# Substitutions in a nanobody against an IrrE N-terminal-like protein

The target is an IrrE N-terminal-like domain-containing protein from a Gammaproteobacteria bacterium. The site is a largely helical surface that mixes charged and hydrophobic side chains, with an adjoining loop.

Target sequence: MSFYLQVPDLVEYCRTELKIPDTTLISIEYEDLSDEGVKGWAIDSAEDGEYDIEIDRNLGQEETLMTVCHEMVHVSQMYHGKEIDEEEAVEKEKILLDGFNQFQAYQYELNV

Starting nanobody (VHH, 112 residues): EVQLVESGGGLVQAGGSLRLSCVASGIDDEDQVMAWYRQPPGNERDWVATIYGVEPVDADSVKGRFTVSRDNAKNTLYLQMNSLEPEDTATYYCWDLMSSIWGQGTLVTVSS

Modelled complex:
């Protein structure tokens, strides 16, 4: 299975934990970012309540999901009017991904 | 304003037990993700356990010995530590995911 299929659910999980309301539009794009030297980034779009996340399409599964969590922290920072803080994103990304994986395992057991 | 205050640390013999408390103020969400970390003397801070709502996850190094729990009526996060070993000697910190706030820490010393 393509691990990109998990990304919408991961975004919704992060949205809940980071208090980003469902009325906020978040789009995910996969781009070749190797020349930029980053795994991903979050962009405050021109429209209020809209954010774009770009993820390096060359990443493997774990790095892709971790980078989504990382960038969702930046979306939370921007939504809540905070300064961008990379240390915060690094602190939170693993906790978010671990929580998502635990939630997904529980949901799978209920549906089997 | 989020404030976290840890207590319950002290000197204990190997094999003993302690319960740490983290009294939280300024957190209104009963399902807030919170965690315990510890910093052994001269070492980096290590993750110990996280609570996702009411569902705990703990590190392999403390699995089966430590139990994290939450009492929402008291706005308090607990860490029950059993079968303590000298390697558990550390300053223990409470952490709140949404605010990124750390408590001041409480020292636990486990003697052989």
């Amino acid at each position: 299975m393509s691990f990109y299929l998990q990304v919408p659910d991961l975004v919704e999980y992060c949205r809940t934990e980071l208090k980003i309301p469902d009325t906020t539009l978040i789009s995910i794009e996969y781009e070749d970012l190797s020349d930029e030297g980053v795994k991903g980034w979050a962009i405050d779009s021109a429209e209020d309540g809209e954010y774009d996340i770009e993820i390096d399409r060359n990443l493997g599964q774990e790095e892709t999901l971790m980078t989504v969590c990382h960038e969702m922290v930046h979306v939370s920072q921007m939504y809540h009017g905070k300064e961008i803080d990379e240390e915060e994103a690094v602190e939170k990304e693993k906790i978010l991904l671990d929580g998502f994986n635990q939630f997904q395992a529980y949901q799978y057991e209920l549906n089997v | 304003e989020v404030q976290l205050v840890e207590s319950g640390g002290g000197l204990v013999q190997a094999g003993g037990s302690l319960r740490l408390s983290c009294v939280a103020s300024g957190i209104d969400d009963e399902d807030q993700v919170m965690a315990w970390y510890r910093q052994p003397p001269g070492n980096e801070r290590d993750w110990v356990a996280t609570i996702y709502g009411v569902e705990p996850v703990d590190a392999d190094s403390v699995k089966g010995r430590f139990t994290v729990s939450r009492d929402n009526a008291k706005n308090t996060l607990y860490l029950q530590m059993n079968s303590l070993e000298p390697e558990d000697t550390a300053t223990y910190y409470c952490w709140d995911l949404m605010s990124s706030i750390w408590g001041q820490g409480t020292l636990v010393t486990v003697s052989s």

All structures and binding outcomes here are computer predictions, not measurements. Residues are numbered sequentially along each chain, without an antibody numbering scheme.

At the start, the nanobody's CDR3 lies against target L18, K19, H80, E88, K92 and I95. CDR2 meets target I95 and G99, and CDR1 forms a salt bridge to target K19. Each variant is compared with its parent, the best design so far. Substitutions always refer to the nanobody.

## Q32D/Y52F/V54L

Q32 in CDR1 grazes target K19. In CDR2, Y52 packs against target I95 and G99 and hydrogen-bonds to their backbone, while V54 makes no lasting contact.

Predicted binding is much weaker, and the variant has no reliable docked position. Phenylalanine lacks the hydroxyl that lets tyrosine bond to a backbone, a plausible cause, although the three changes cannot be separated.

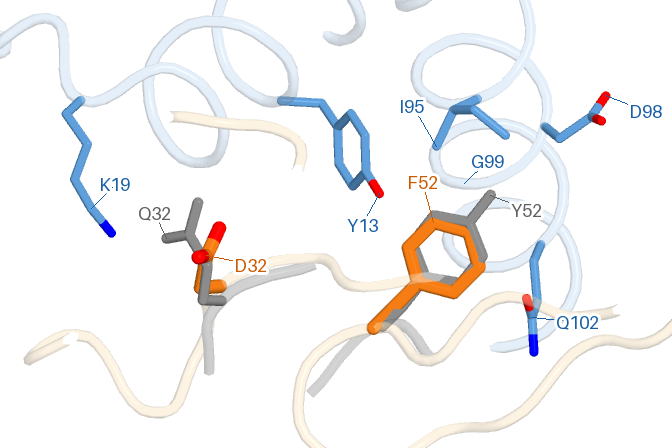
Y52F and Q32D laid onto the parent's pose near target K19, I95 and G99, with old side chains in gray, new ones in orange and target residues in blue. The close-ups each come from a single predicted structure, whose polar contacts are dashed; some don't hold up in repeat predictions, and the text doesn't count them.

## M98F

M98 in CDR3 rests against target L18, K19 and H80, and its backbone hydrogen-bonds to target K92.

This substitution is expected to enhance affinity greatly, and the variant becomes the parent. F98 keeps the same partners, so the contacts alone do not explain the gain. A rigid, flat ring may fit between leucine, histidine and the aliphatic stem of lysine better than flexible methionine does.

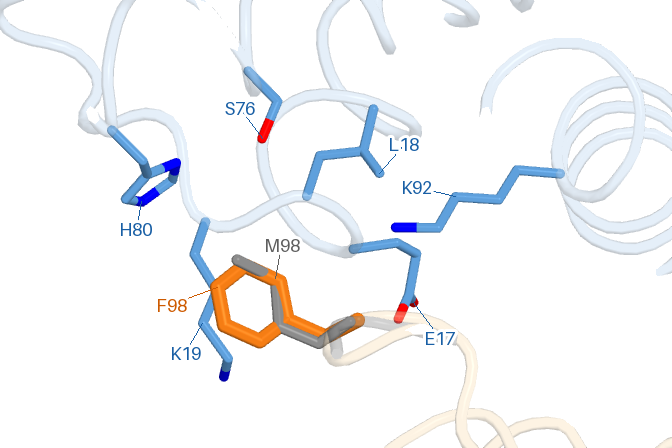
M98F among target L18, K19, H80 and K92.

## Q32Y/Y52H

In the new parent, Q32 hydrogen-bonds to target K19, and Y52 still bonds to the backbone of target I95 and G99.

The variant is expected to be a much weaker binder, and its placement is uncertain. Histidine can donate a hydrogen bond but has less reach than tyrosine. The bulkier residue at position 32 may also contribute.

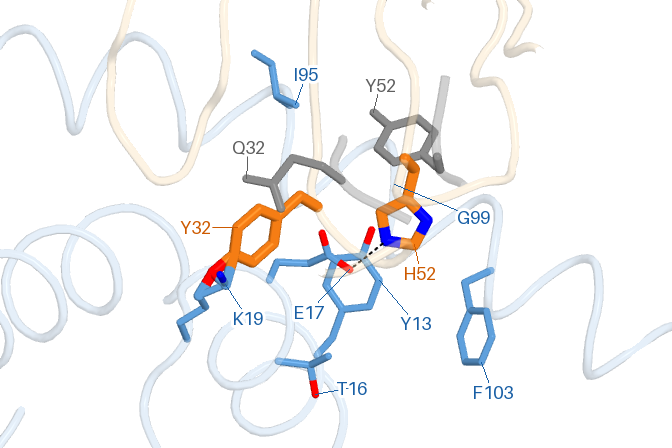
Y52H and Q32Y near target E17, K19, I95 and G99.

## S100K

The small CDR3 residue S100 hydrogen-bonds to target K92.

Predicted binding is far weaker, with no dependable model of the complex. Lysine cannot accept a hydrogen bond as serine can, and it probably brings a repelling positive charge close to target K92.

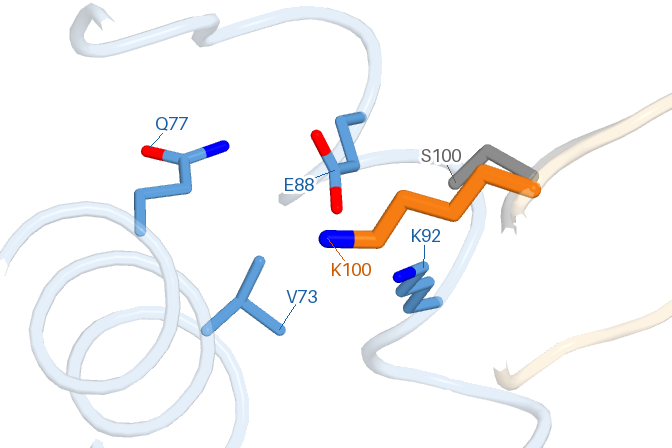
S100K laid onto the parent's pose, beside target E88 and K92.

## D29L

D29 in CDR1 forms a salt bridge with target K19.

The change is expected to reduce affinity. L29 finds no stable partner, and new packing between nanobody L97 and target E17 does not compensate. The loss of charge pairing is the likely cost.

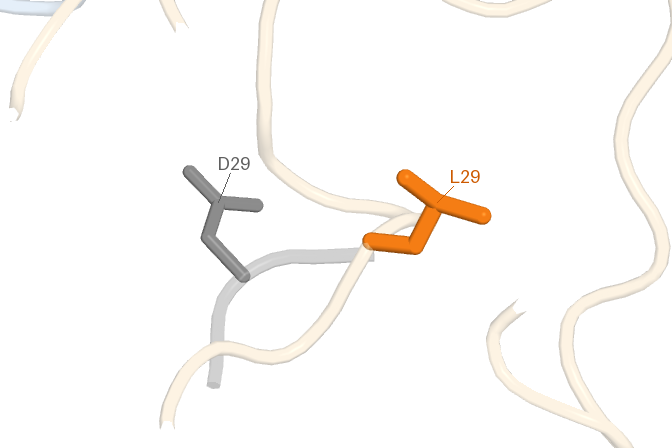
D29L, with the parent laid onto the new pose and no target residue near enough to be drawn.

## Y52L/L97F

Y52 contacts target I95 and G99. L97 in CDR3 packs against target K92 and I95, with a backbone hydrogen bond to that lysine.

Predicted binding is much weaker, and no clear binding mode emerges. Leucine at position 52 offers neither a ring nor a hydroxyl, which could account for the loss. The pair says little about L97F alone.

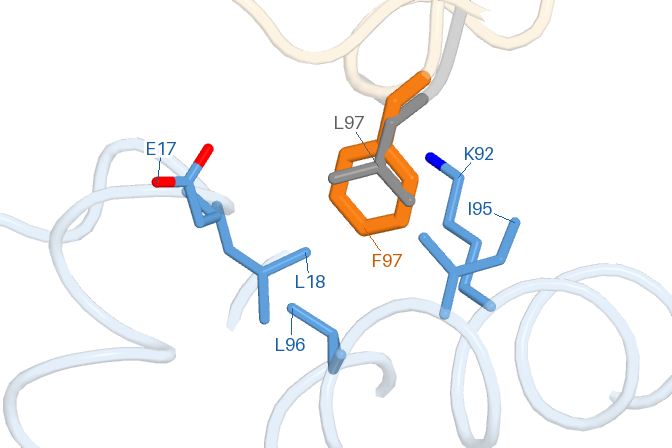
L97F near target E17, L18, K92, I95 and L96.

## F98R/S100T

F98 sits against target L18, K19 and H80, and S100 bonds to target K92.

Together these substitutions are expected to reduce affinity sharply, and the nanobody cannot be placed reliably. Arginine probably suits a partly hydrophobic patch flanked by two lysines poorly. Threonine keeps a hydroxyl but adds a methyl group, whose own effect is unknown.

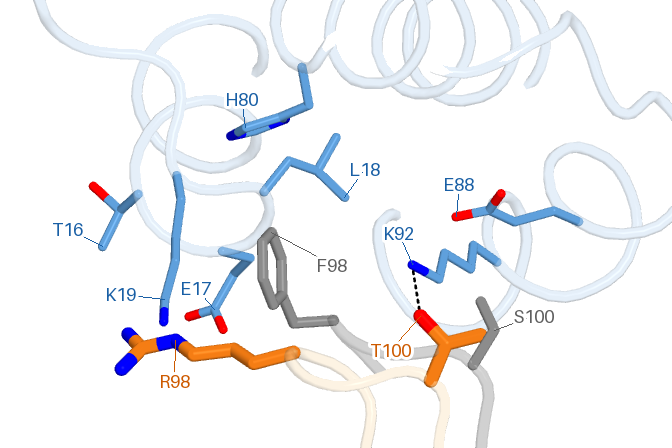
F98R and S100T near target L18, K19, H80 and K92.

## Y52R/W95Y

Y52 and the CDR3 residue W95 both pack against target I95, and W95 also covers target K92.

The variant is expected to be a far weaker binder and lacks a trustworthy pose. Arginine replaces a flat ring with a flexible, charged chain, while tyrosine offers less surface than tryptophan. Either could loosen the packing around target I95.

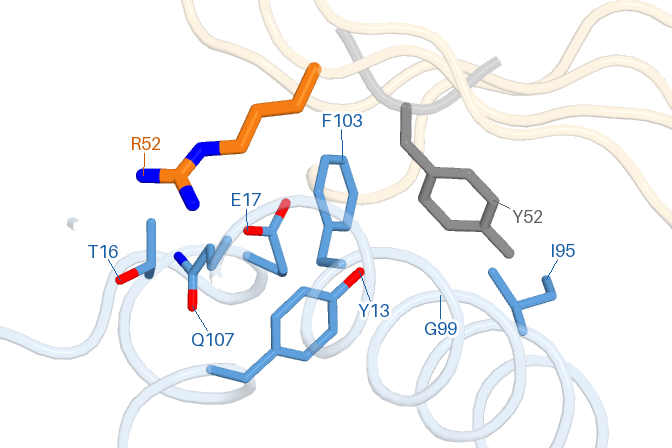
Y52R near target E17, I95, G99 and F103.

## V33I/Y52G/F98L

V33 in CDR1 packs against target E17. Y52 holds target I95 and G99, and F98 contacts target L18, K19, H80 and K92.

Predicted binding is much weaker. I33 still meets target E17, but G52 has no lasting contact, and L98 loses target H80 and the backbone bond to target K92. Nanobody W47 now reaches target I95, and V54 replaces V57 against target Q102. These shifts apparently cannot make up for removing two aromatic side chains.

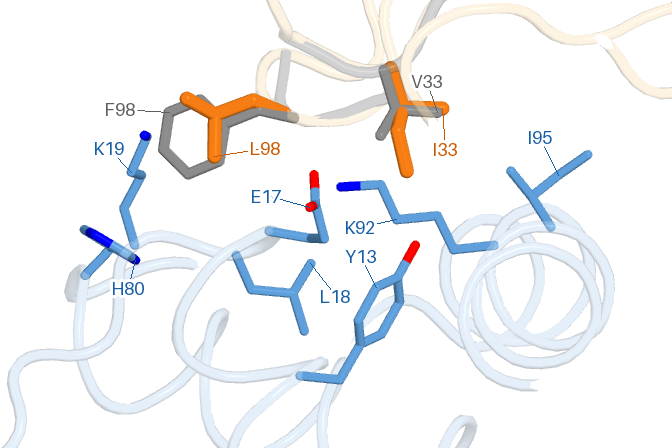
F98L and V33I near target E17, L18, K19 and H80.

## W95I/F98V

W95 lies over target K92 and I95, and F98 rests on target L18, K19 and H80.

This pair is expected to reduce affinity greatly, and the docking is uncertain. Both replacements are hydrophobic, but their short, branched side chains probably cannot span the surfaces that the rings cover.

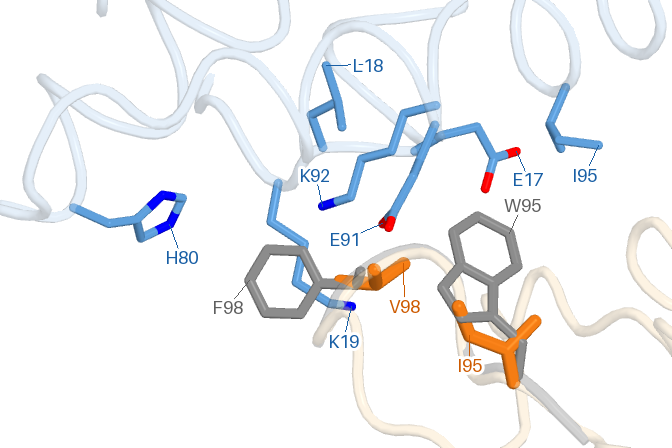
F98V and W95I laid onto the parent's pose, near target L18, H80, K92 and I95.

## W95F/F98L

The same two CDR3 rings, which contact target K92 from either side in the sequence, receive more conservative replacements.

Predicted binding is again far weaker, with no settled pose. Size and shape seem to matter beyond hydrophobicity, though neither position is tested alone.

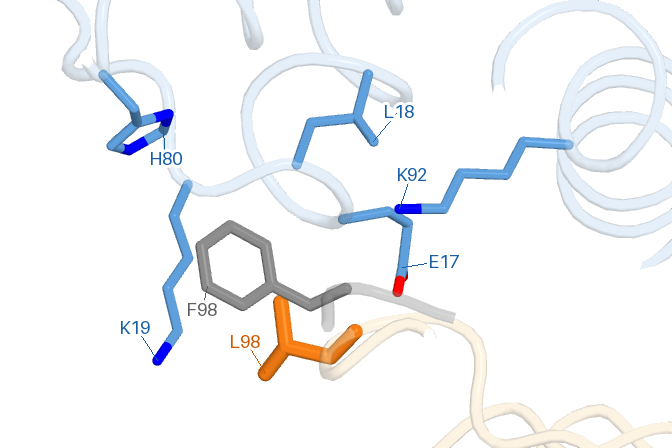
F98L beside target L18, K19, H80 and K92.

## Y52F/G53L

Y52 bonds to the backbone of target I95 and G99, whereas its neighbor G53 has no consistent contact.

The variant is expected to be a much weaker binder, and its position on the target is unresolved. Every variant lacking Y52 has fared poorly, which points toward the missing hydroxyl, but G53L could also contribute.

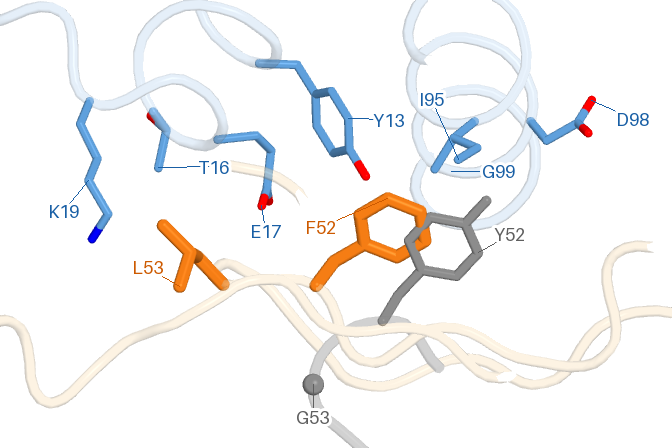
Y52F and G53L near target I95, D98 and G99.

## T50E/Y52L/P56L

All three positions lie in CDR2. T50 brushes target I95, Y52 packs and bonds at target I95 and G99, and P56 lightly touches target Q102.

Predicted binding is far weaker, and no reliable complex forms in the model. Besides losing the tyrosine, the loop gains a charge near a hydrophobic residue and gives up proline's rigidity. Any of these might be responsible.

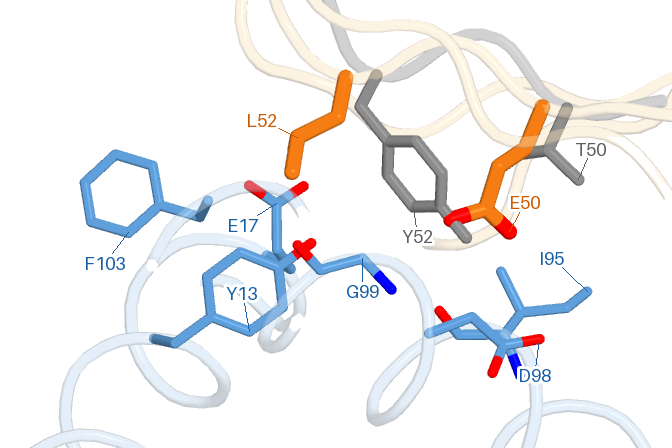
Y52L and T50E near target I95, D98 and G99.

## G53L/V54L

Neither G53 nor V54 in CDR2 makes a lasting contact with the target.

The pair is expected to enhance affinity, and this variant becomes the parent. L54 packs against target F103 and Y106, while L53 still has no regular partner. The backbone of nanobody E55 gains a hydrogen bond to target Q102, although V57 loses its packing there and Y52 loses its bond to target G99.

The longer leucine at position 54 probably helps by reaching the aromatic pair, and L53 may influence the loop's shape. Both substitutions appeared earlier alongside Y52F, so their tolerance here strengthens the case against that change.

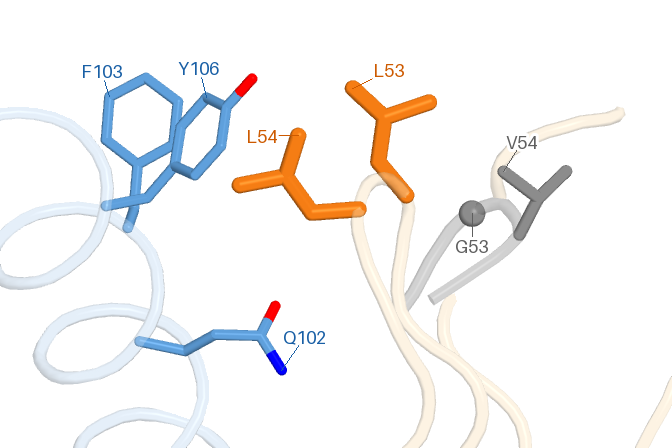
V54L and G53L near target Q102, F103 and Y106, with the parent laid onto the new pose.

## E55G/V57L/L97F

The backbone of E55 bonds to target Q102, which V57 only grazes. In CDR3, L97 contacts target K92 and I95.

Predicted binding is stronger, and all three substitutions are carried forward. L57 packs against target D98 and Q102, and G55 lightly touches target F103. F97 keeps the leucine's contacts and adds target E17, L18 and L96. Nanobody Y52 regains its bond to target G99, while S100 loses one to target E88. Broader packing in either loop, or the freedom of glycine, could explain the gain.

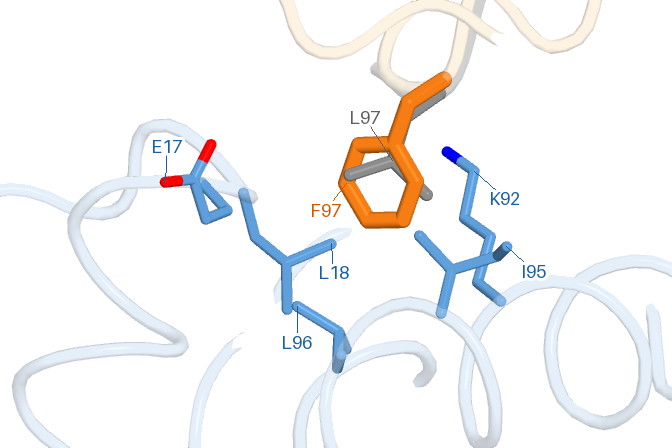
L97F among target E17, L18, K92, I95 and L96.

## F97L

This reversion removes the ring that packs against target E17, L18, K92, I95 and L96.

Predicted binding is essentially unchanged, and the parent keeps F97. L97 retains only target K92 and I95, including the backbone hydrogen bond. The ring's extra contacts therefore seem to add little, and the preceding gain probably comes from E55G, V57L or both.

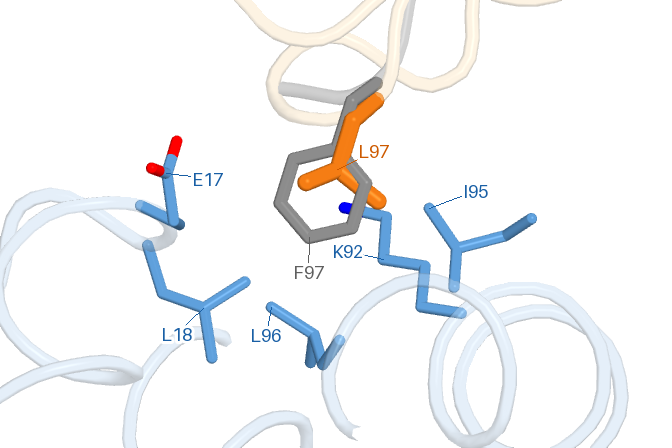
F97L beside target E17, L18, K92, I95 and L96.

## V33W/P56F

V33 makes only glancing contact with target E17 and I95, as P56 does with target F103.

The variant is expected to be a much weaker binder. W33 packs against target Y13, E17, I95 and L96, while F56 merely brushes target Q102. Elsewhere, nanobody L54 loses target F103 and F98 loses target H80. The added bulk may shift the nanobody, trading useful contacts for less valuable ones.

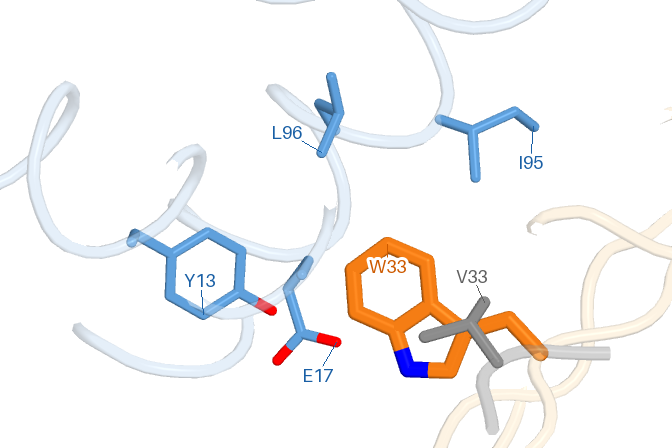
V33W near target Y13, E17, I95 and L96.

## The resulting design

The best design carries G53L/V54L/E55G/V57L/L97F/M98F. Its interface is modelled with confidence, and its predicted binding is much stronger than that of the starting nanobody.

Final sequence: EVQLVESGGGLVQAGGSLRLSCVASGIDDEDQVMAWYRQPPGNERDWVATIYLLGPLDADSVKGRFTVSRDNAKNTLYLQMNSLEPEDTATYYCWDFFSSIWGQGTLVTVSS

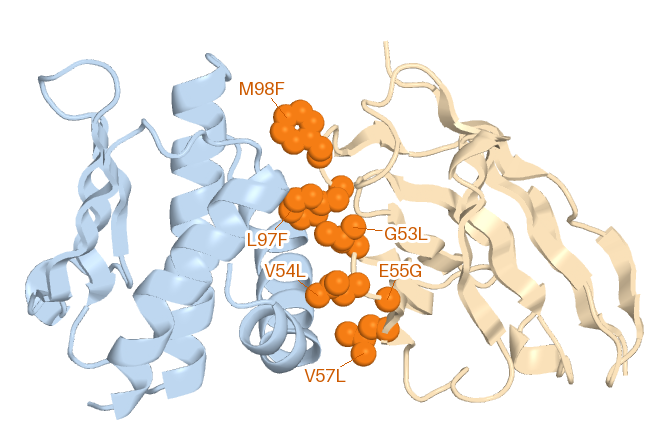
The whole final complex, with the target in pale blue, the nanobody in pale orange and side chains that differ from the start as orange spheres.

## What this target favors

In CDR3, the predictions favor phenylalanine at position 98 against target L18, K19 and H80, the clearest gain from a single substitution. They also favor keeping W95 over target E91, K92 and I95, although it was only changed in combination. Position 97 accepts leucine or phenylalanine, and serine at position 100 supplies a hydrogen bond to target K92.

In CDR2, the favored residue at position 52 is tyrosine, which packs against the helix and bonds to the backbone of target I95 and G99. All its replacements fared poorly, though none was made alone. Leucines at positions 54 and 57, introduced along with L53 and G55, extend the interface to target F103 and Y106 and to target D98 and Q102, respectively. CDR1 benefits from an acidic residue near target K19, a role filled by D29 initially and by D28 in the final model.

The predictions argue against placing positive charge near target K19 and K92, shrinking the aromatic residues at nanobody positions 52, 95 and 98, and adding large rings at positions 33 and 56 together. Extra contacts alone do not ensure stronger predicted binding, especially when they displace established ones.